# A helical minibinder against an Initiator Rep protein

The target is an Initiator Rep protein domain-containing protein, possibly a single domain of it. Its site consists largely of loops, with exposed backbone, polar side chains and hydrophobic patches.

Target sequence: MLQSPSSKLYQPKILQLHIINNAVYINNVKVVSEHSRMRLKIFHILLDQFLQDFKNGLPPEKYKFFDINQLAELLGIDSTTQNLEQKVRRPLNKMQQTIRESLSNELGIECNDVIESIGWPGYTGRDYGYRLNPFILSLSVAKPECTPCLSI

Starting binder: NNLSAAKKQAADFKKQFKKLIEKEAKLAEKYMKLNEKLREAIKKSGKGSPEVKKLKKEIDKLEKEMLENKNHYWELLARFMAFKKSVKEAKKQ

Structure prediction before any mutation:
């Protein structure tokens, strides 16, 4: 094959994210309930990092991924005494699933990487990372007052 | 002189970033209105209806405009990072 299409998955979708009354909405579809305490805590960790990377002017490929140990630390979960798969990874995976299903059901939008994962199946903890996807989230997530830090 | 020119160029970058972010916000407002119509059409007529297919085509057109603006933002960011690096290297000399 002299020339093959790029295997790079490119998604032209641009999704709008809002926090309203402590619930998470994407394109006005509620995807994380205000009553989902653990999922909200995880989501806000990812969102705070996303906004920090945006404000720091990082190119999108450089936005930080968190592994489950890093998330556990920020959540105050002791990795030596608690099951991180149950306490961190399962809520995160359920949140990914709920977002995907809600967008499909409500809007017919097929998107499985709003929370982007990096790593490969079967690899434990340290190499599997999570972030909010800067390639598909709208610039309006970073409000106008959150322009990149441009000091020189 | 060289420092003053660099500060002026940094100010120009700030203006361009602001313009792109404001344009994206205006496009996002239109996008959200179309998404609400889409959500209601899916509830009323189902995902495969002609009304839903028409709305998806309108949304696709707007998404192309938004993606183009986002690409301009990333291009501007790359230029700004190169500018910032050149200023940093000049200060070390």
């Amino acid at each position: 094959m002299l020339q093959s299409p790029s295997s790079k998955l490119y998604q032209p979708k641009i999704l709008q994210l809002h926090i309203i009354n402590n619930a998470v909405y994407i394109n006005n579809v509620k995807v994380v309930s205000e009553h989902s305490r653990m999922r909200l805590k995880i989501f806000h960790i990812l969102l705070d990092q996303f906004l920090q990377d945006f404000k720091n002017g990082l190119p999108p490929e450089k936005y930080k991924f968190f592994d489950i140990n890093q998330l556990a630390e920020l959540l105050g979960i002791d990795s030596t005494t608690q099951n991180l798969e149950q306490k961190v990874r399962r809520p995160l995976n359920k949140m990914q699933q709920t977002i995907r299903e809600s967008l499909s059901n409500e809007l017919g939008i097929e998107c499985n990487d709003v929370i982007e994962s990096i790593g490969w199946p079967g690899y434990t903890g340290r190499d599997y990372g999570y972030r909010l996807n800067p390639f598909i989230l709208s610039l309006s997530v970073a409000k106008p007052e959150c322009t990149p830090c441009l000091s020189i | 002189n060289n420092l003053s020119a660099a500060k002026k160029q940094a100010a120009d970058f700030k203006k361009q970033f602001k313009k792109l972010i404001e344009k994206e916000a205006k496009l996002a407002e239109k996008y959200m209105k179309l998404n609400e119509k889409l959500r209601e059409a899916i509830k009323k007529s189902g995902k495969g209806s002609p009304e839903v297919k028409k709305l998806k085509k309108e949304i696709d057109k707007l998404e192309k405009e938004m993606l183009e603006n986002k690409n301009h933002y990333w291009e501007l960011l790359a230029r700004f990072m190169a500018f910032k690096k050149s200023v940093k290297e000049a200060k070390k000399q």

The binder has 93 residues and presents two helices to the site. All structures and binding effects here are computed, not measured. Each variant is compared with the working design, the best so far, whose edits carry forward. Residues belong to the binder unless marked as the target's.

## Around target N27 and L107

Problem: How does M32T+I42K+K70L+M81Q affect the starting design?

Solution: It is expected to hurt greatly, and no reliable pose emerges. Originally, M32 lies against target Q16, N27 and N28, I42 meets target L107, and K70 hydrogen-bonds to target backbone. Leucine cannot make those bonds, but no single edit can be blamed.

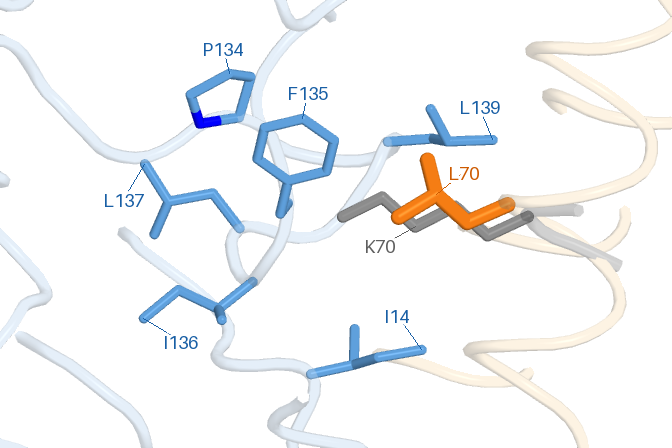
K70L overlaid on the earlier pose near target P134, F135 and L137, with the old side chain gray, the new orange and the target blue. The close-ups each come from a single predicted structure, whose polar contacts are dashed; the text goes by what most predictions agree on, which may be fewer bonds.

Problem: What does N35I, in the first helix, do?

Solution: It is expected to help and joins the working design. Asparagine hydrogen-bonds to target N27; isoleucine gives up that bond but packs against both target N27 and L107. The added hydrophobic contact probably outweighs the loss.

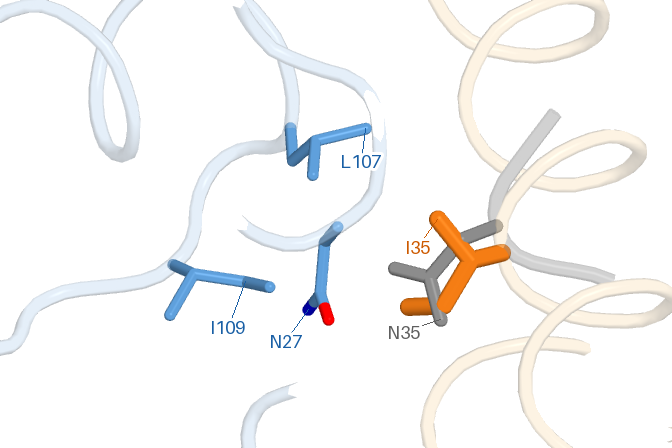
N35I beside target N27, L107 and I109.

Problem: One turn along, what follows from R39E?

Solution: The variant is far less likely to bind, by the model, which cannot place it confidently. R39 bonds to the backbone of target N27 and N28 and forms a salt bridge with target E106. Glutamate plausibly repels that acidic neighbor.

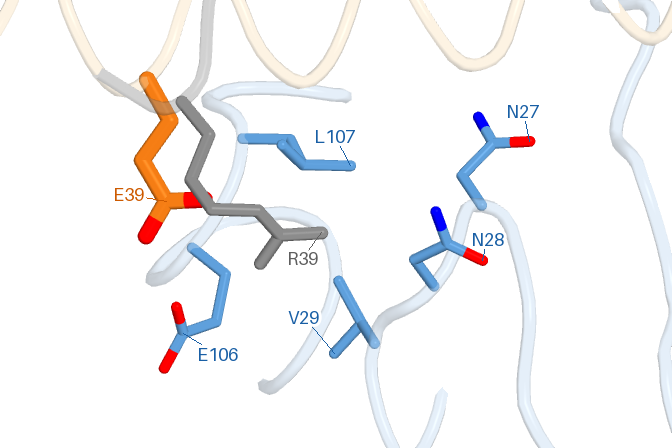
R39E overlaid on the earlier pose near target N27, N28 and E106.

## The P60 and L107 patches of the target

Problem: How does W74Y, in the second helix, fare?

Solution: Predicted binding is essentially unchanged, so W74 stays. Both rings rest on target P60, suggesting that the smaller aromatic suffices.

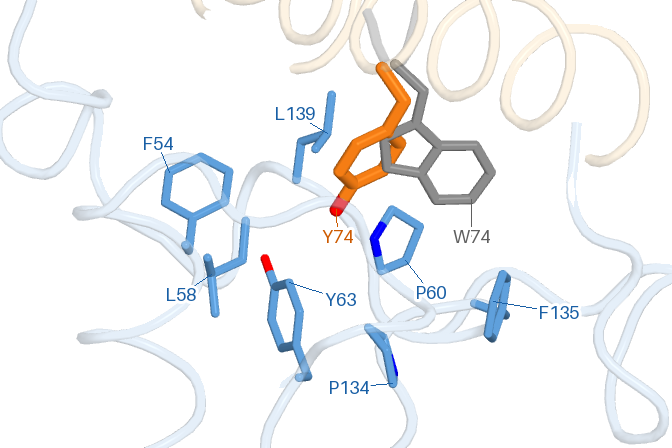
W74Y beside target P60, Y63 and P134.

Problem: What happens when L38A shortens a first-helix side chain?

Solution: A much weaker binder is expected, without a dependable pose. L38 only grazes target L107, so its contacts do not explain the drop.

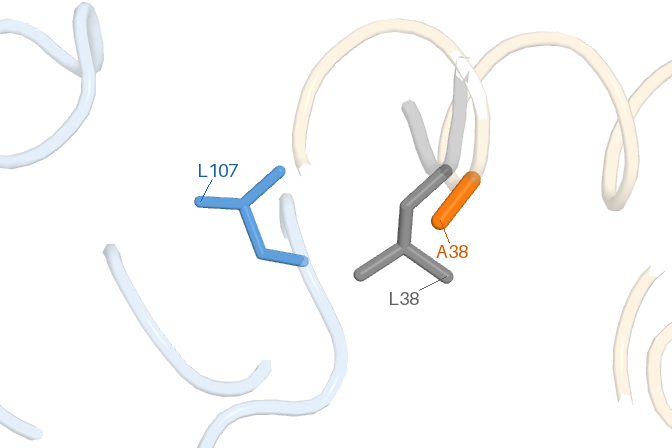
L38A overlaid on the earlier pose near target L107.

Problem: And when L38W enlarges it?

Solution: This too is expected to hurt badly, leaving the pose uncertain. With both smaller and larger replacements disfavored, leucine may matter for packing the binder's own helices.

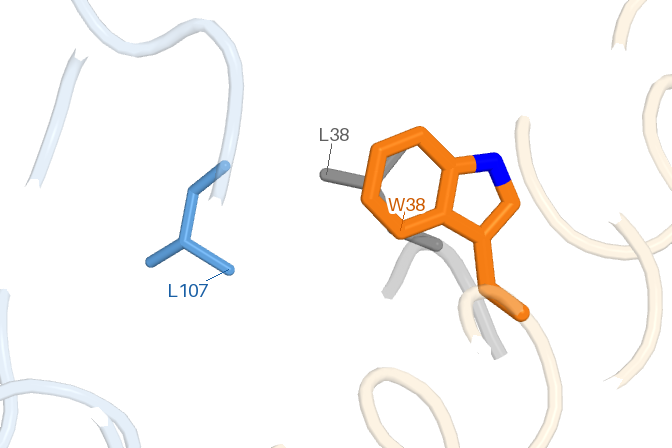
L38W near target L107.

## Along both helices

Problem: What is the effect of Y31K+L38F+E63T+F80W?

Solution: Binding becomes far less likely, by the model, and no pose is convincing. The edits replace Y31, which bonds to target I14 and N27, and F80, which covers target L150. E63 has only marginal contact. Changing L38 again is a possible cause, though not isolated here.

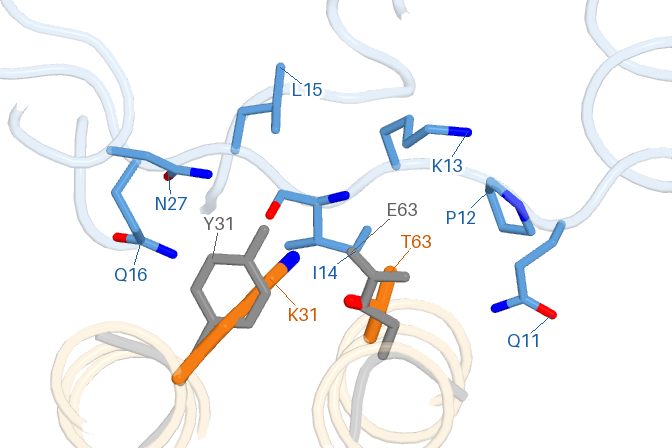
Y31K+E63T overlaid on the earlier pose near target K13, I14, Q16 and N27.

Problem: How does A28L+R39L+I42A+K70N compare?

Solution: It is expected to be a much weaker binder, with no trustworthy placement. It adds bulk near target Q16, removes the salt bridge to target E106, trims the side chain facing target L107 and shortens K70, a backbone hydrogen-bond donor. Their shares cannot be separated.

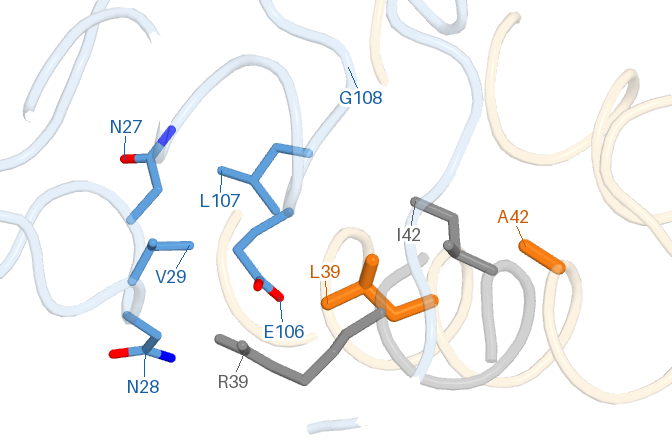
R39L+I42A near target N28, E106 and L107.

Problem: What does L38F do alone?

Solution: It is expected to hurt severely. Phenylalanine makes fuller contact with target L107, yet R39 loses its bond to target N27, and K47 and Y73 lose packing. The ring may distort the binder's fit.

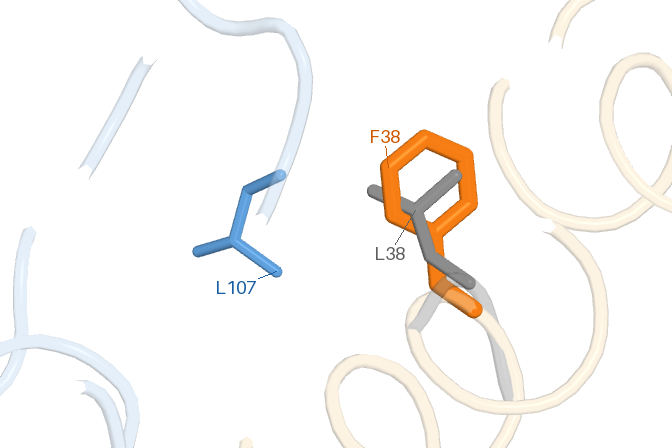
L38F beside target L107.

Problem: What about F80L, late in the second helix?

Solution: The variant is about as likely to bind, by the model, and F80 is kept. Leucine still covers target L150, while K84 gains a bond to the backbone of target C149. An aromatic ring seems optional here.

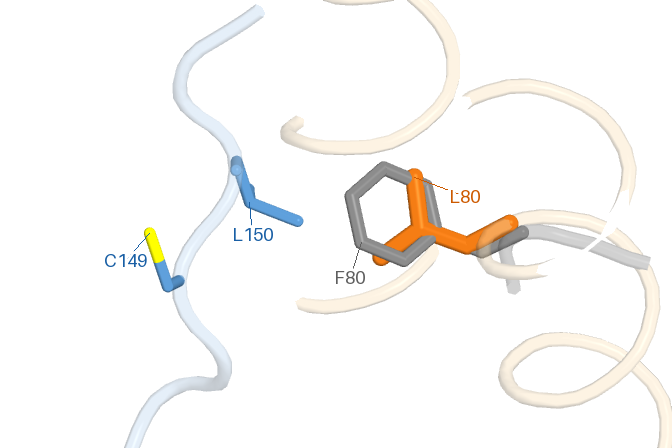
F80L beside target C149 and L150.

Problem: Where does K7Q+I21V+K70E+W74D lead?

Solution: The model expects a far weaker binder. Positions 21 and 74 lose their packing on target T147 and P60, respectively. E70 bonds to target S138 instead of the backbone of target P134 and L137, plausibly because glutamate cannot donate to carbonyls. Position 7 makes no stable contact either way.

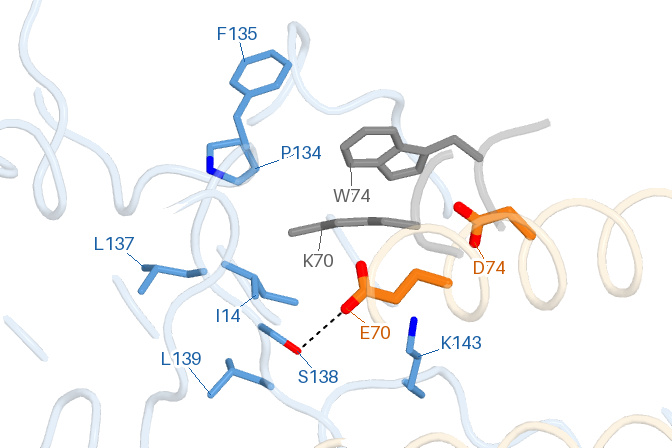
K70E+W74D near target P134, L137 and S138.

Problem: How does A6L+A10D+R39E+F80E fare?

Solution: A large loss in predicted binding follows, with no settled pose. R39E is already damaging alone. A10D and F80E also put charges where the binder meets hydrophobic target I152 and L150, which may add to the cost.

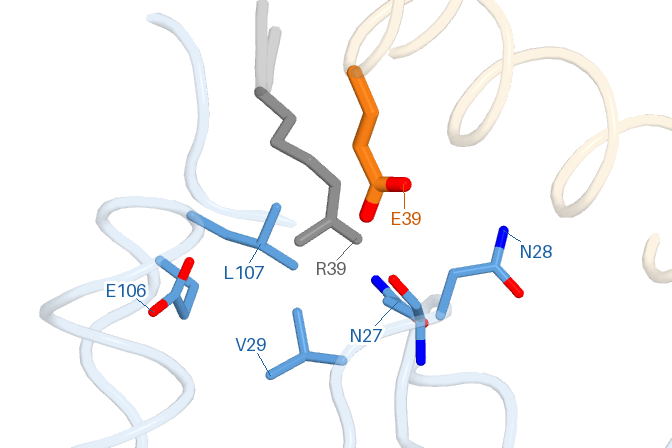
R39E near target N28, E106 and L107.

Problem: What comes of E24F+A28Y+I35F+L67W?

Solution: These aromatics are expected to hurt considerably, and the model finds no credible pose. E24 can no longer bond to target S138, and larger groups replace those facing target Q16, N27 and P12. Crowding is a reasonable guess.

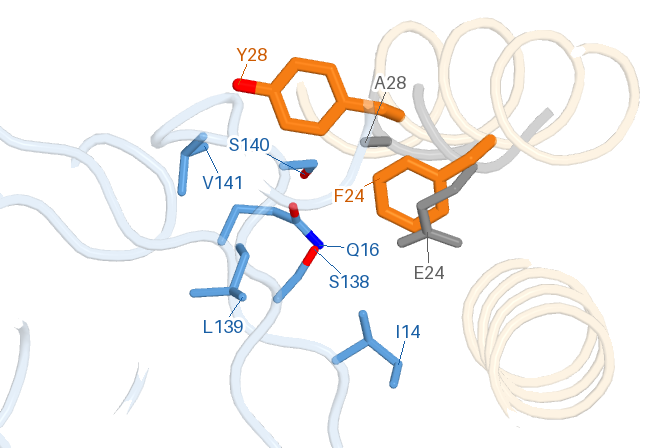
E24F+A28Y near target Q16, S138 and L139.

## Around target K13, Q16 and P134

Problem: What does Y31F+K56R+E65K+W74Y do?

Solution: It is expected to be a stronger binder and becomes the working design. F31 keeps its packing on target Q16 and N27 without tyrosine's hydrogen bonds. R56 adds packing on target Y10 and a bond to the backbone of target L107. Y74 bonds to target Y63, while K65 stays off the interface. W74Y is neutral alone, so the gain may involve the other edits.

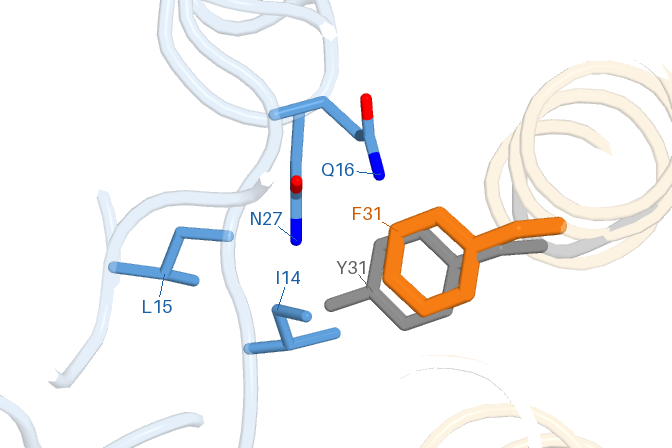
Y31F beside target I14, Q16 and N27.

Problem: Next, how does F31H+R39L+K64A+L77A compare?

Solution: This variant is more likely to bind, by the model, and takes over as the working design. H31 trades packing for a hydrogen bond to target Q16. L39 loses arginine's backbone bond but lies against target N28 and L107. A64 still meets target K13, and A77 only brushes the target G57 loop. No edit earns sole credit, but position 39 evidently need not be positive.

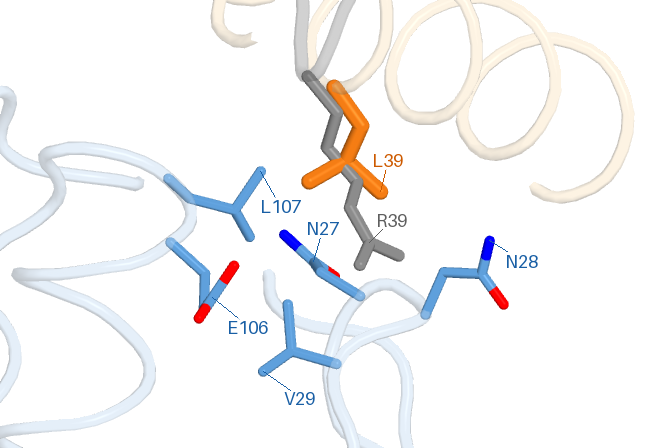
R39L beside target N28, E106 and L107.

Problem: What is the result of K18A+D60E+K70M+Y74W?

Solution: It is expected to make little difference and is not adopted. Position 18 remains peripheral, and E60 loses the salt bridge to target K13. Positions 70 and 74 give up backbone bonds, but M70 packs on target I14, S138 and L139, and W74 on target P60 and F135. That packing may compensate.

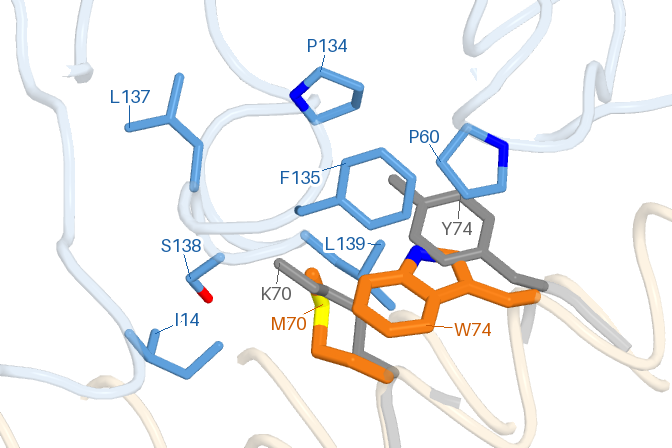
K70M+Y74W near target I14, P60, F135 and L139.

Problem: How does D60S+L67F+Y74E+A77E perform?

Solution: It is expected to hurt substantially. S60 swaps the salt bridge with target K13 for a bond to target Q11, and F67 shifts toward target P12 and I14. E74 still touches target P60 but loses target P59 and P134, while E77 meets target G57. Acids probably suit this largely nonpolar patch poorly.

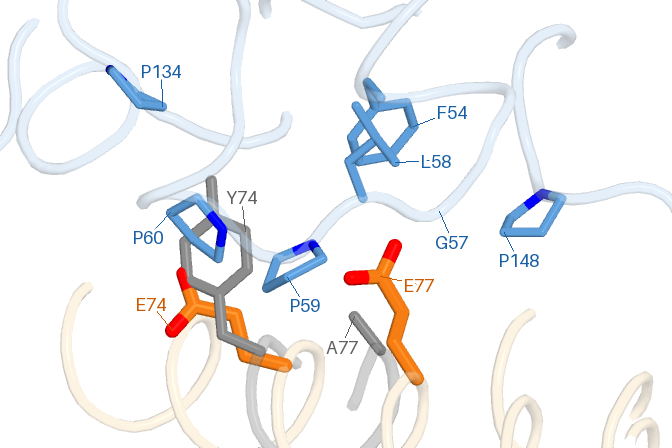
Y74E+A77E near target G57, P59, P60 and P134.

Problem: What does A28I, in the first helix, do?

Solution: A weaker binder is expected, so A28 remains. Isoleucine packs on target Q16 and S140, but its backbone no longer bonds to target Q16, and E24 loses its bond to target S138. The branched side chain may displace these polar partners.

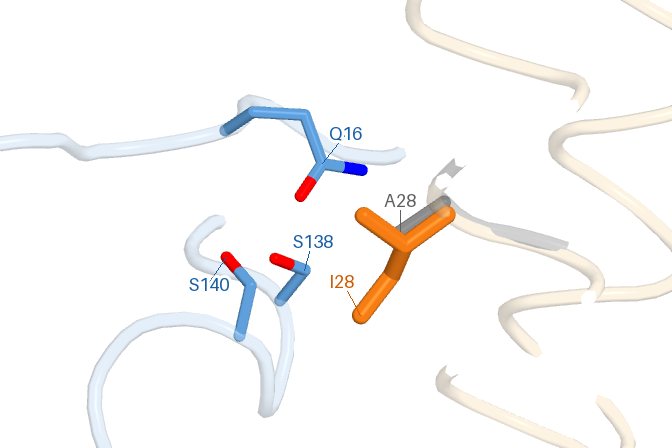
A28I beside target Q16, S138 and S140.

## The whole interface

The best design carries F31H+R39L+K64A+L77A on top of the earlier accepted edits. Relative to the start, it is Y31H+N35I+R39L+K56R+K64A+E65K+W74Y+L77A. It is expected to be a far stronger binder, and its interface is confidently modelled.

Final sequence: NNLSAAKKQAADFKKQFKKLIEKEAKLAEKHMKLIEKLLEAIKKSGKGSPEVKKLRKEIDKLEAKMLENKNHYYELAARFMAFKKSVKEAKKQ

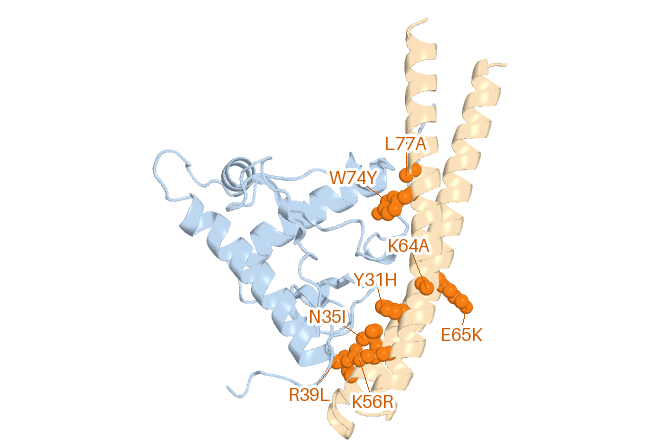
The final complex, with the target pale blue, the binder pale orange and side chains that differ from the start as orange spheres.

On the first helix, the predictions favor medium-sized hydrophobic side chains at 35, 39 and 42, facing target N27, N28 and L107. They favor leucine at 38 and a small residue at 28, with H31 and E24 bonding to target Q16 and S138.

On the second helix, the favored design sets R56 against target Y10, D60 against target K13 and K70 along the backbone of target P134, F135 and L137, although methionine at 70 is tolerated in one combination. Position 74 suits an aromatic over target P60, and position 80 a hydrophobic group against target L150.

The predictions argue against glutamate at 39, resizing L38 and isoleucine at 28. Less certainly, since the evidence comes from combined edits, they disfavor acids at 70, 74, 77 and 80 and several added aromatics at once.